Student: A tryptophan on one of the target's helices stands out at this site, beside a set of strands. The target is a MobV family relaxase from Acinetobacter, possibly a single domain of it.

Target sequence: MSYAILRTEKLKTMGNIAASLSHNYRNRPTPNADPYRTVNNEHDLKTAGQVMDGIKNRLPEKTRSNAVLCVEYLITMSPDWSGLGTEKEADFFKRSLEWLKQRHGAENVISTSIHRDETTPHLVAYVVPIDLEGN

Starting minibinder: QNEEVTENSLQVTNPVEEDPDKLSRLLILYIGIVFKLEDEDDDDDMKDVKRERRELMIEFAMVLIEFFSQ

How do they meet?

Tutor: The structures and binding effects are all model predictions, so experiments might show something different. The binder's strand pairs with the target's first strand, while its second helix lies against that tryptophan, W99, and the target residues around it.

Student: The starting binder is our working design. Up, down, or flat: how does E4D+F60L affect binding?

Tutor: Down, in the prediction, with no reliable placement. Binder E4 only grazes target R7, whereas F60 nestles among target L6, I75, F92 and W99. Leucine may underfill that hydrophobic pocket, though the mutations aren't separated here.

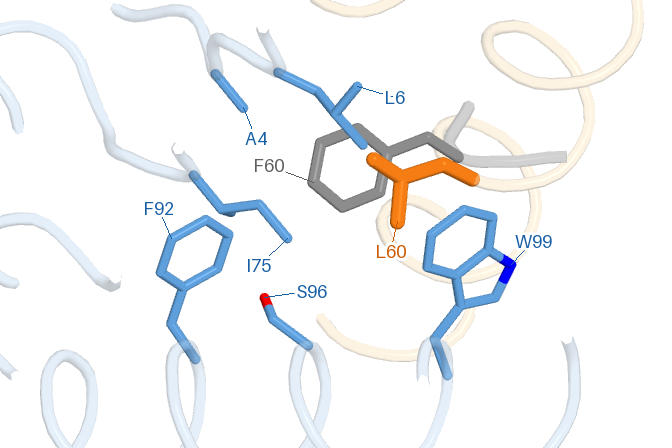
F60L, with the old side chain gray, the new one orange, and target residues including L6, I75, F92 and W99 blue. The close-ups each come from a single predicted structure, whose polar contacts are dashed; the text follows the consensus of the predictions, so the two can differ.

Student: Does binding get worse or better with L10I+L64F?

Tutor: Worse, the model predicts. Binder L10 pairs with target L6, and L64 rests against target A4 and F92. The candidate has no dependable bound structure; phenylalanine might crowd its spot, or isoleucine might disturb the strand.

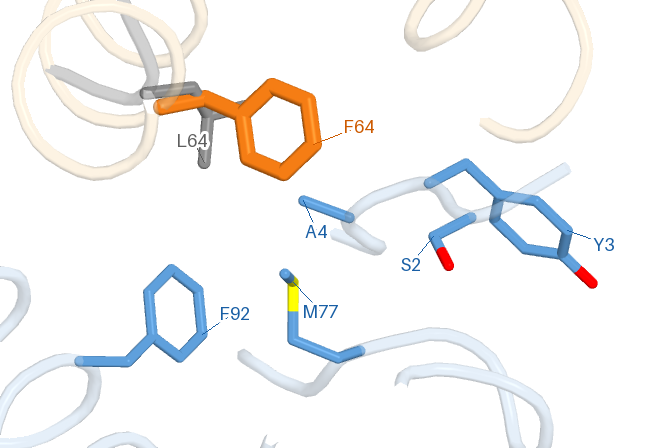
L64F near target A4, M77 and F92.

Student: Estimate whether L10I alone improves, impairs, or maintains binding.

Tutor: It's expected to maintain it. Isoleucine keeps the backbone hydrogen bond and packing with target L6, which points to L64F as the previous candidate's problem. The working design stays.

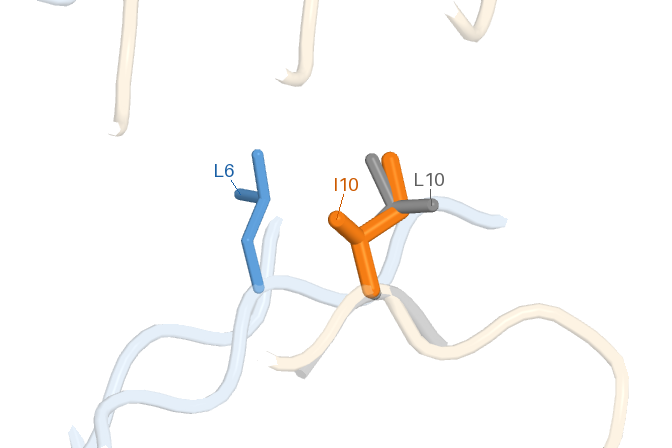
L10I beside target L6.

Student: How does E59W look for binding?

Tutor: Poor; predicted binding deteriorates. Binder E59 lies against target W99, hydrogen-bonds to it and forms a salt bridge with target R103. Tryptophan leaves the placement uncertain, plausibly because it removes the charge and adds bulk.

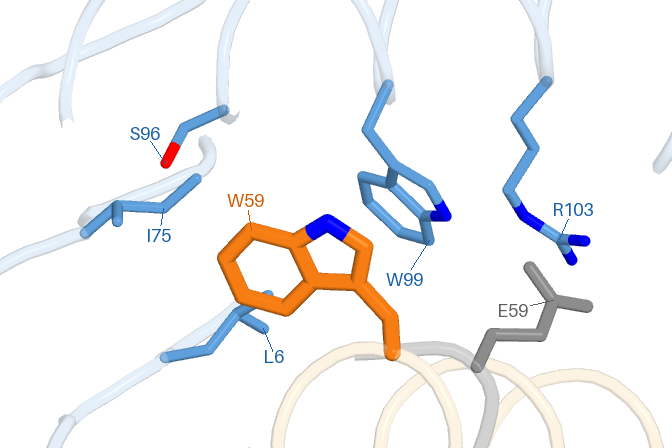
E59W near target W99 and R103.

Student: Up, down, or flat for N2E+L10I?

Tutor: Flat, as modelled. Binder N2 has no steady partner, while E2 touches target T119 and hydrogen-bonds to T120. Binder I10 keeps its pairing, and N8 gains hydrogen bonds to target T8 and E9. The extra contacts bring no evident benefit, and neither mutation is adopted.

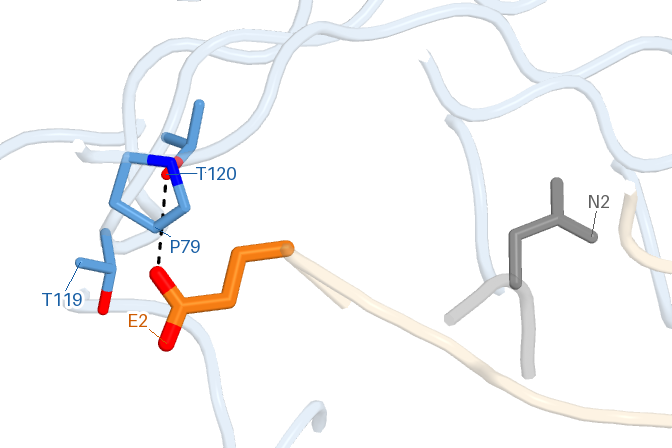
N2E near target T119 and T120, with the old binder laid onto the new pose.

Student: Worse or better with E59S+F68S?

Tutor: Predicted to be worse, with no convincing docking. Serine is uncharged and short, a poor substitute for binder E59 beside target R103, or for the F68 ring against target M77 and W81. Either loss could be responsible.

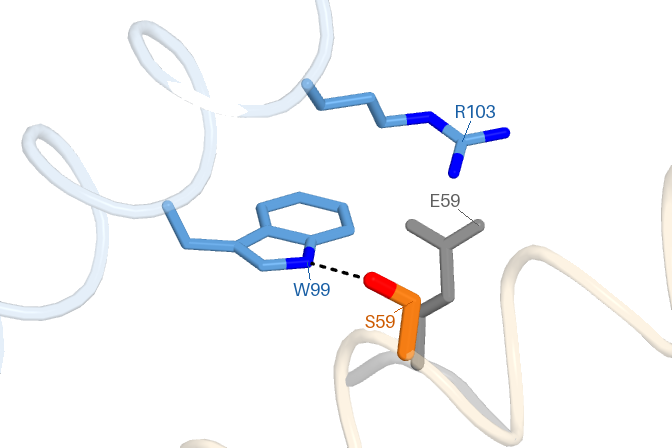
E59S beside target W99 and R103.

Student: What's your estimate for F67D?

Tutor: It impairs predicted binding. Binder F67 sits among target W81, D91, F92 and R95, and with aspartate no clear binding mode emerges. Losing the ring and putting a negative charge near target D91 could both hurt.

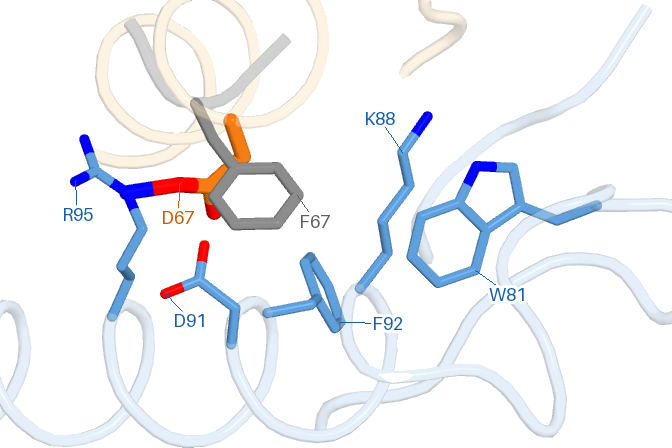
F67D among target W81, D91, F92 and R95.

Student: How does F67L look?

Tutor: Poor too; modelled binding weakens and the placement is unreliable. Leucine is hydrophobic, so that property alone seems insufficient. Target W81 and F92 probably suit a broad aromatic ring.

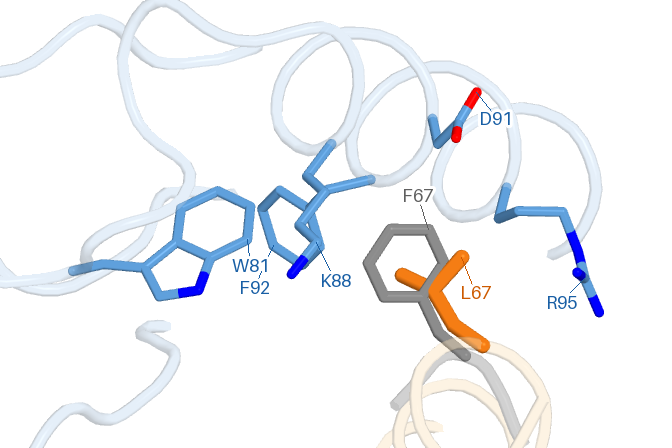
F67L among target W81, D91, F92 and R95.

Student: Up, down, or flat with N2Q+E59L?

Tutor: Down, by the prediction, without a trustworthy complex. Binder N2 has no stable contact to lose, so suspicion falls on E59L, which cannot hydrogen-bond to target W99 or pair with R103. It isn't isolated, though.

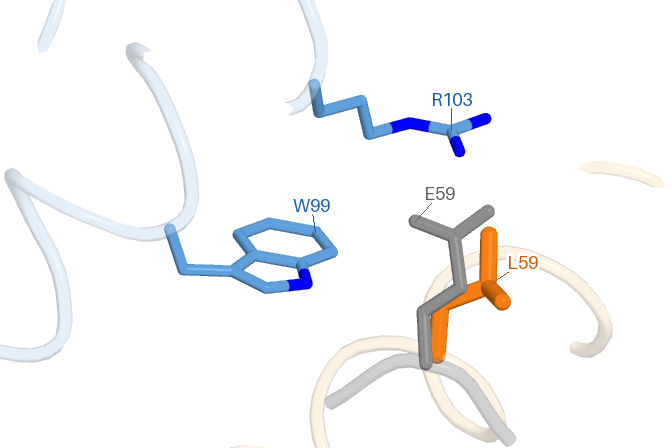
E59L beside target W99 and R103.

Student: Does E52Q+E59A make binding worse or better?

Tutor: Worse is the expectation. This removes the charges behind the salt bridges from binder E52 to target K10 and from binder E59 to target R103. The candidate has no settled position, and it can't tell us which loss matters.

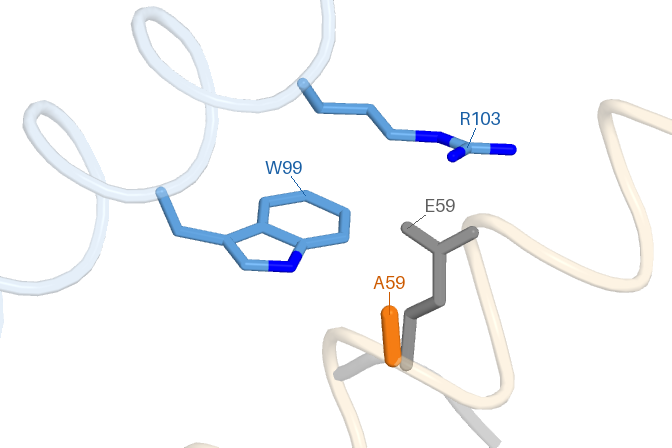
E59A beside target W99 and R103.

Student: Would E59D improve, impair, or maintain binding?

Tutor: Maintain it, according to the model. Aspartate is shorter but retains the packing and hydrogen bond with target W99 and the salt bridge with R103. Every uncharged replacement belongs to a poorer candidate, suggesting that the carboxylate matters. The working design is still the starting one.

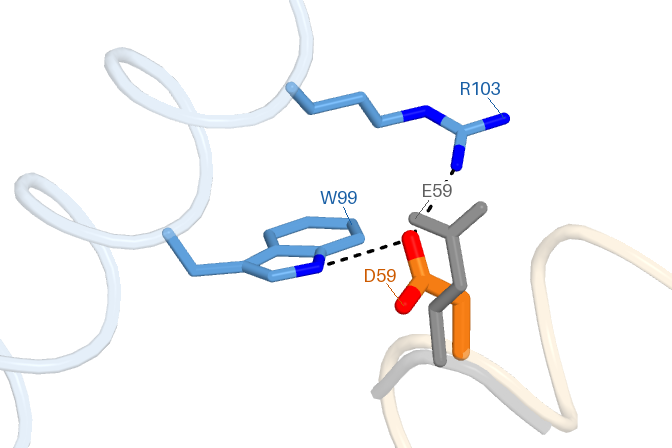
E59D beside target W99 and R103.

Student: How does L10I+V63F look?

Tutor: Promising: predicted binding improves, and this becomes the working design. Binder V63 touches target R95 and W99; phenylalanine also reaches target F92 and S96. Binder Q70 gains a hydrogen bond to target R95, while binder E59 loses its own to target W99. Binder I10 keeps only its backbone bond to target L6. Since L10I alone is neutral, the gain probably comes from the ring filling space along the target helix.

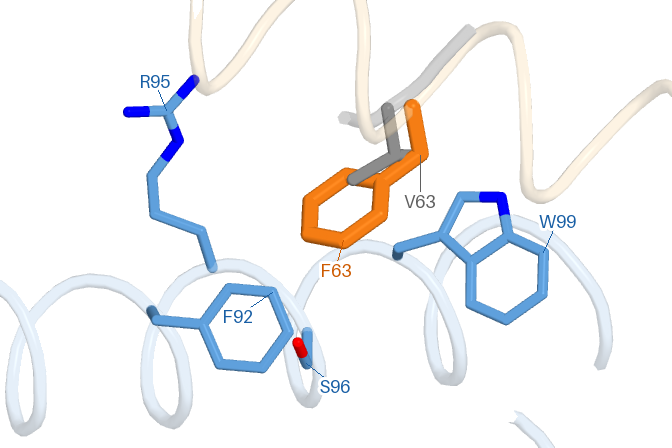
V63F against target F92, R95, S96 and W99.

Student: From that design, is E52Q up, down, or flat?

Tutor: Flat in the prediction, so it isn't kept. The salt bridge to target K10 dwindles to a glancing touch. That bridge seems dispensable, which implicates E59A in the earlier pair, although the background differs.

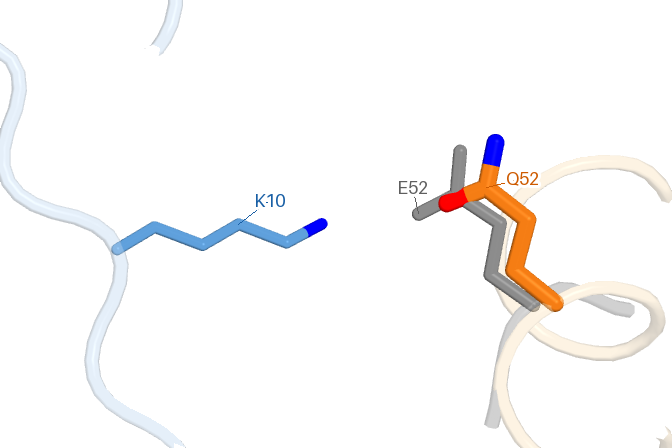
E52Q beside target K10.

Student: Worse or better with E3Q?

Tutor: Most likely neither, the model says. Neither side chain makes lasting contact with the target from this binder loop, and the working design keeps E3.

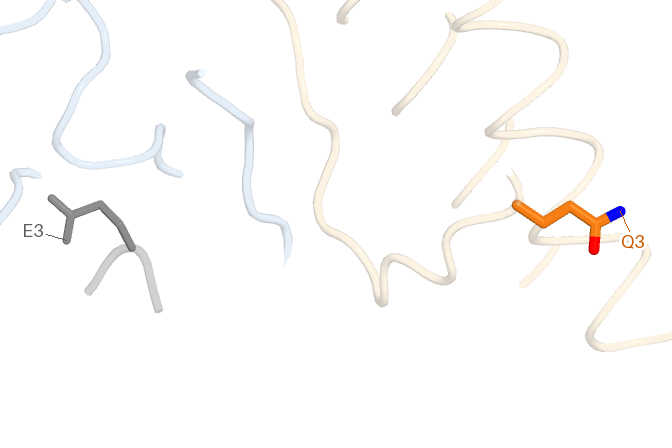
E3Q, with the old binder laid onto the new pose and no target residue close enough to draw.

Student: Your estimate for N8D?

Tutor: It maintains computed binding. Binder N8 makes a backbone hydrogen bond to target T8; with aspartate the binder shifts and that position loses steady contact. The contacts don't explain why this costs nothing. N8 stays.

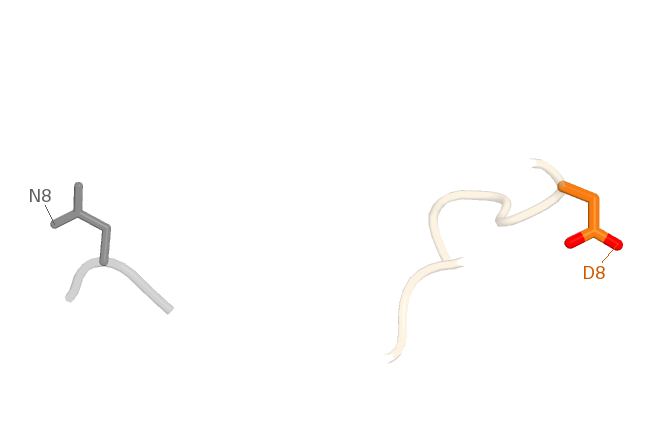
N8D, with the old binder laid onto the new pose and no target residue within drawing range.

Student: How does S9D+T13D look?

Tutor: Unremarkable, with predicted binding unchanged. Binder S9 touches target R7, and aspartate adds a salt bridge there plus contact with target I5. Binder position 13 stays against target M1. Binder N2 gains a hydrogen bond to target R7, but binder E3 comes against the like-charged target E118. Gains and costs may cancel, and neither mutation is retained.

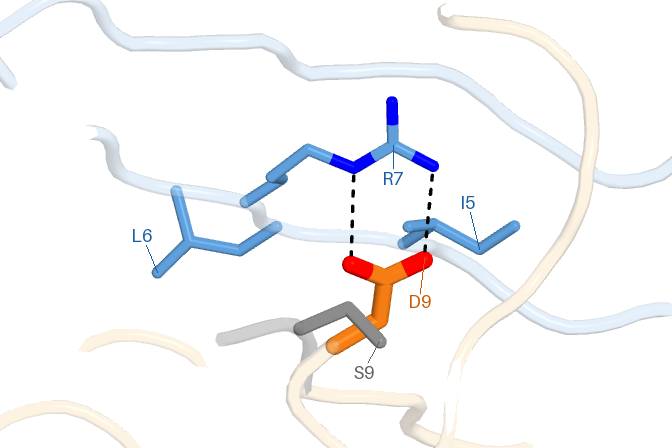
S9D beside target I5, L6 and R7.

Student: Up, down, or flat for S9K?

Tutor: Up, by a large predicted margin, making this the working design. Where serine touches target R7, lysine lies against target E9, and the strand pairing slides by two residues: binder I10 now bonds to target T8 instead of L6. Binder N8 pairs with target K10, and binder E7 gains a salt bridge to target K12. Meanwhile binder L56 loses target W99 and R103, and binder L64 loses target F92.

Lysine may prefer the acidic E9 to the positive R7, though it forms no salt bridge in the model. The benefit plausibly comes from the whole new alignment.

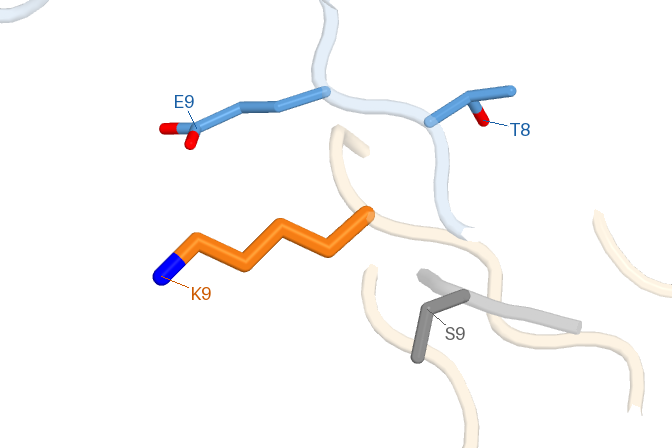
S9K near target T8 and E9, with the old binder laid onto the new pose.

Student: Does binding get worse or better with V12I?

Tutor: Neither, as predicted. Isoleucine keeps the backbone hydrogen bond to target L6 and adds side-chain contact with it. Both residues suit a strand, and valine stays.

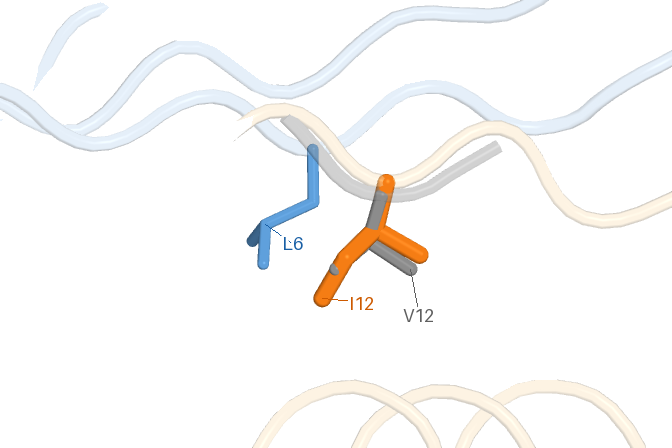
V12I beside target L6.

Student: Which design comes out best overall?

Tutor: The one carrying S9K+L10I+V63F, predicted to bind far better than the start.

Its sequence: QNEEVTENKIQVTNPVEEDPDKLSRLLILYIGIVFKLEDEDDDDDMKDVKRERRELMIEFAMFLIEFFSQ

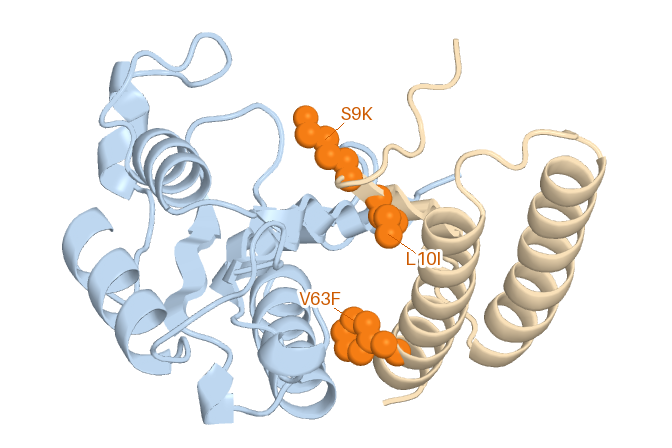
The whole final complex, with the target pale blue, the binder pale orange, and the S9K, L10I and V63F side chains as orange spheres.

Student: So what does this target want from a binder?

Tutor: The predictions favor a paired strand alongside an aromatic helix face. Binder positions 8, 10, 12, 14 and 16 make backbone bonds to target K10, T8, L6, A4 and S2, an alignment seen with lysine at binder position 9. Conservative hydrophobic swaps at 10 and 12 are tolerated.

On the binder's helix, they favor phenylalanine at 63, against target F92 and W99, and at 67, against target W81 and F92. Binder F60 and F68 also look worth keeping, though that evidence comes from paired mutations. Binder position 59 does best with glutamate or aspartate facing target R103.

They argue against removing that charge, shrinking those rings and, probably, enlarging binder L64 to phenylalanine. The mutations at binder positions 2 and 3 show no predicted benefit, and the charge at 52 appears optional.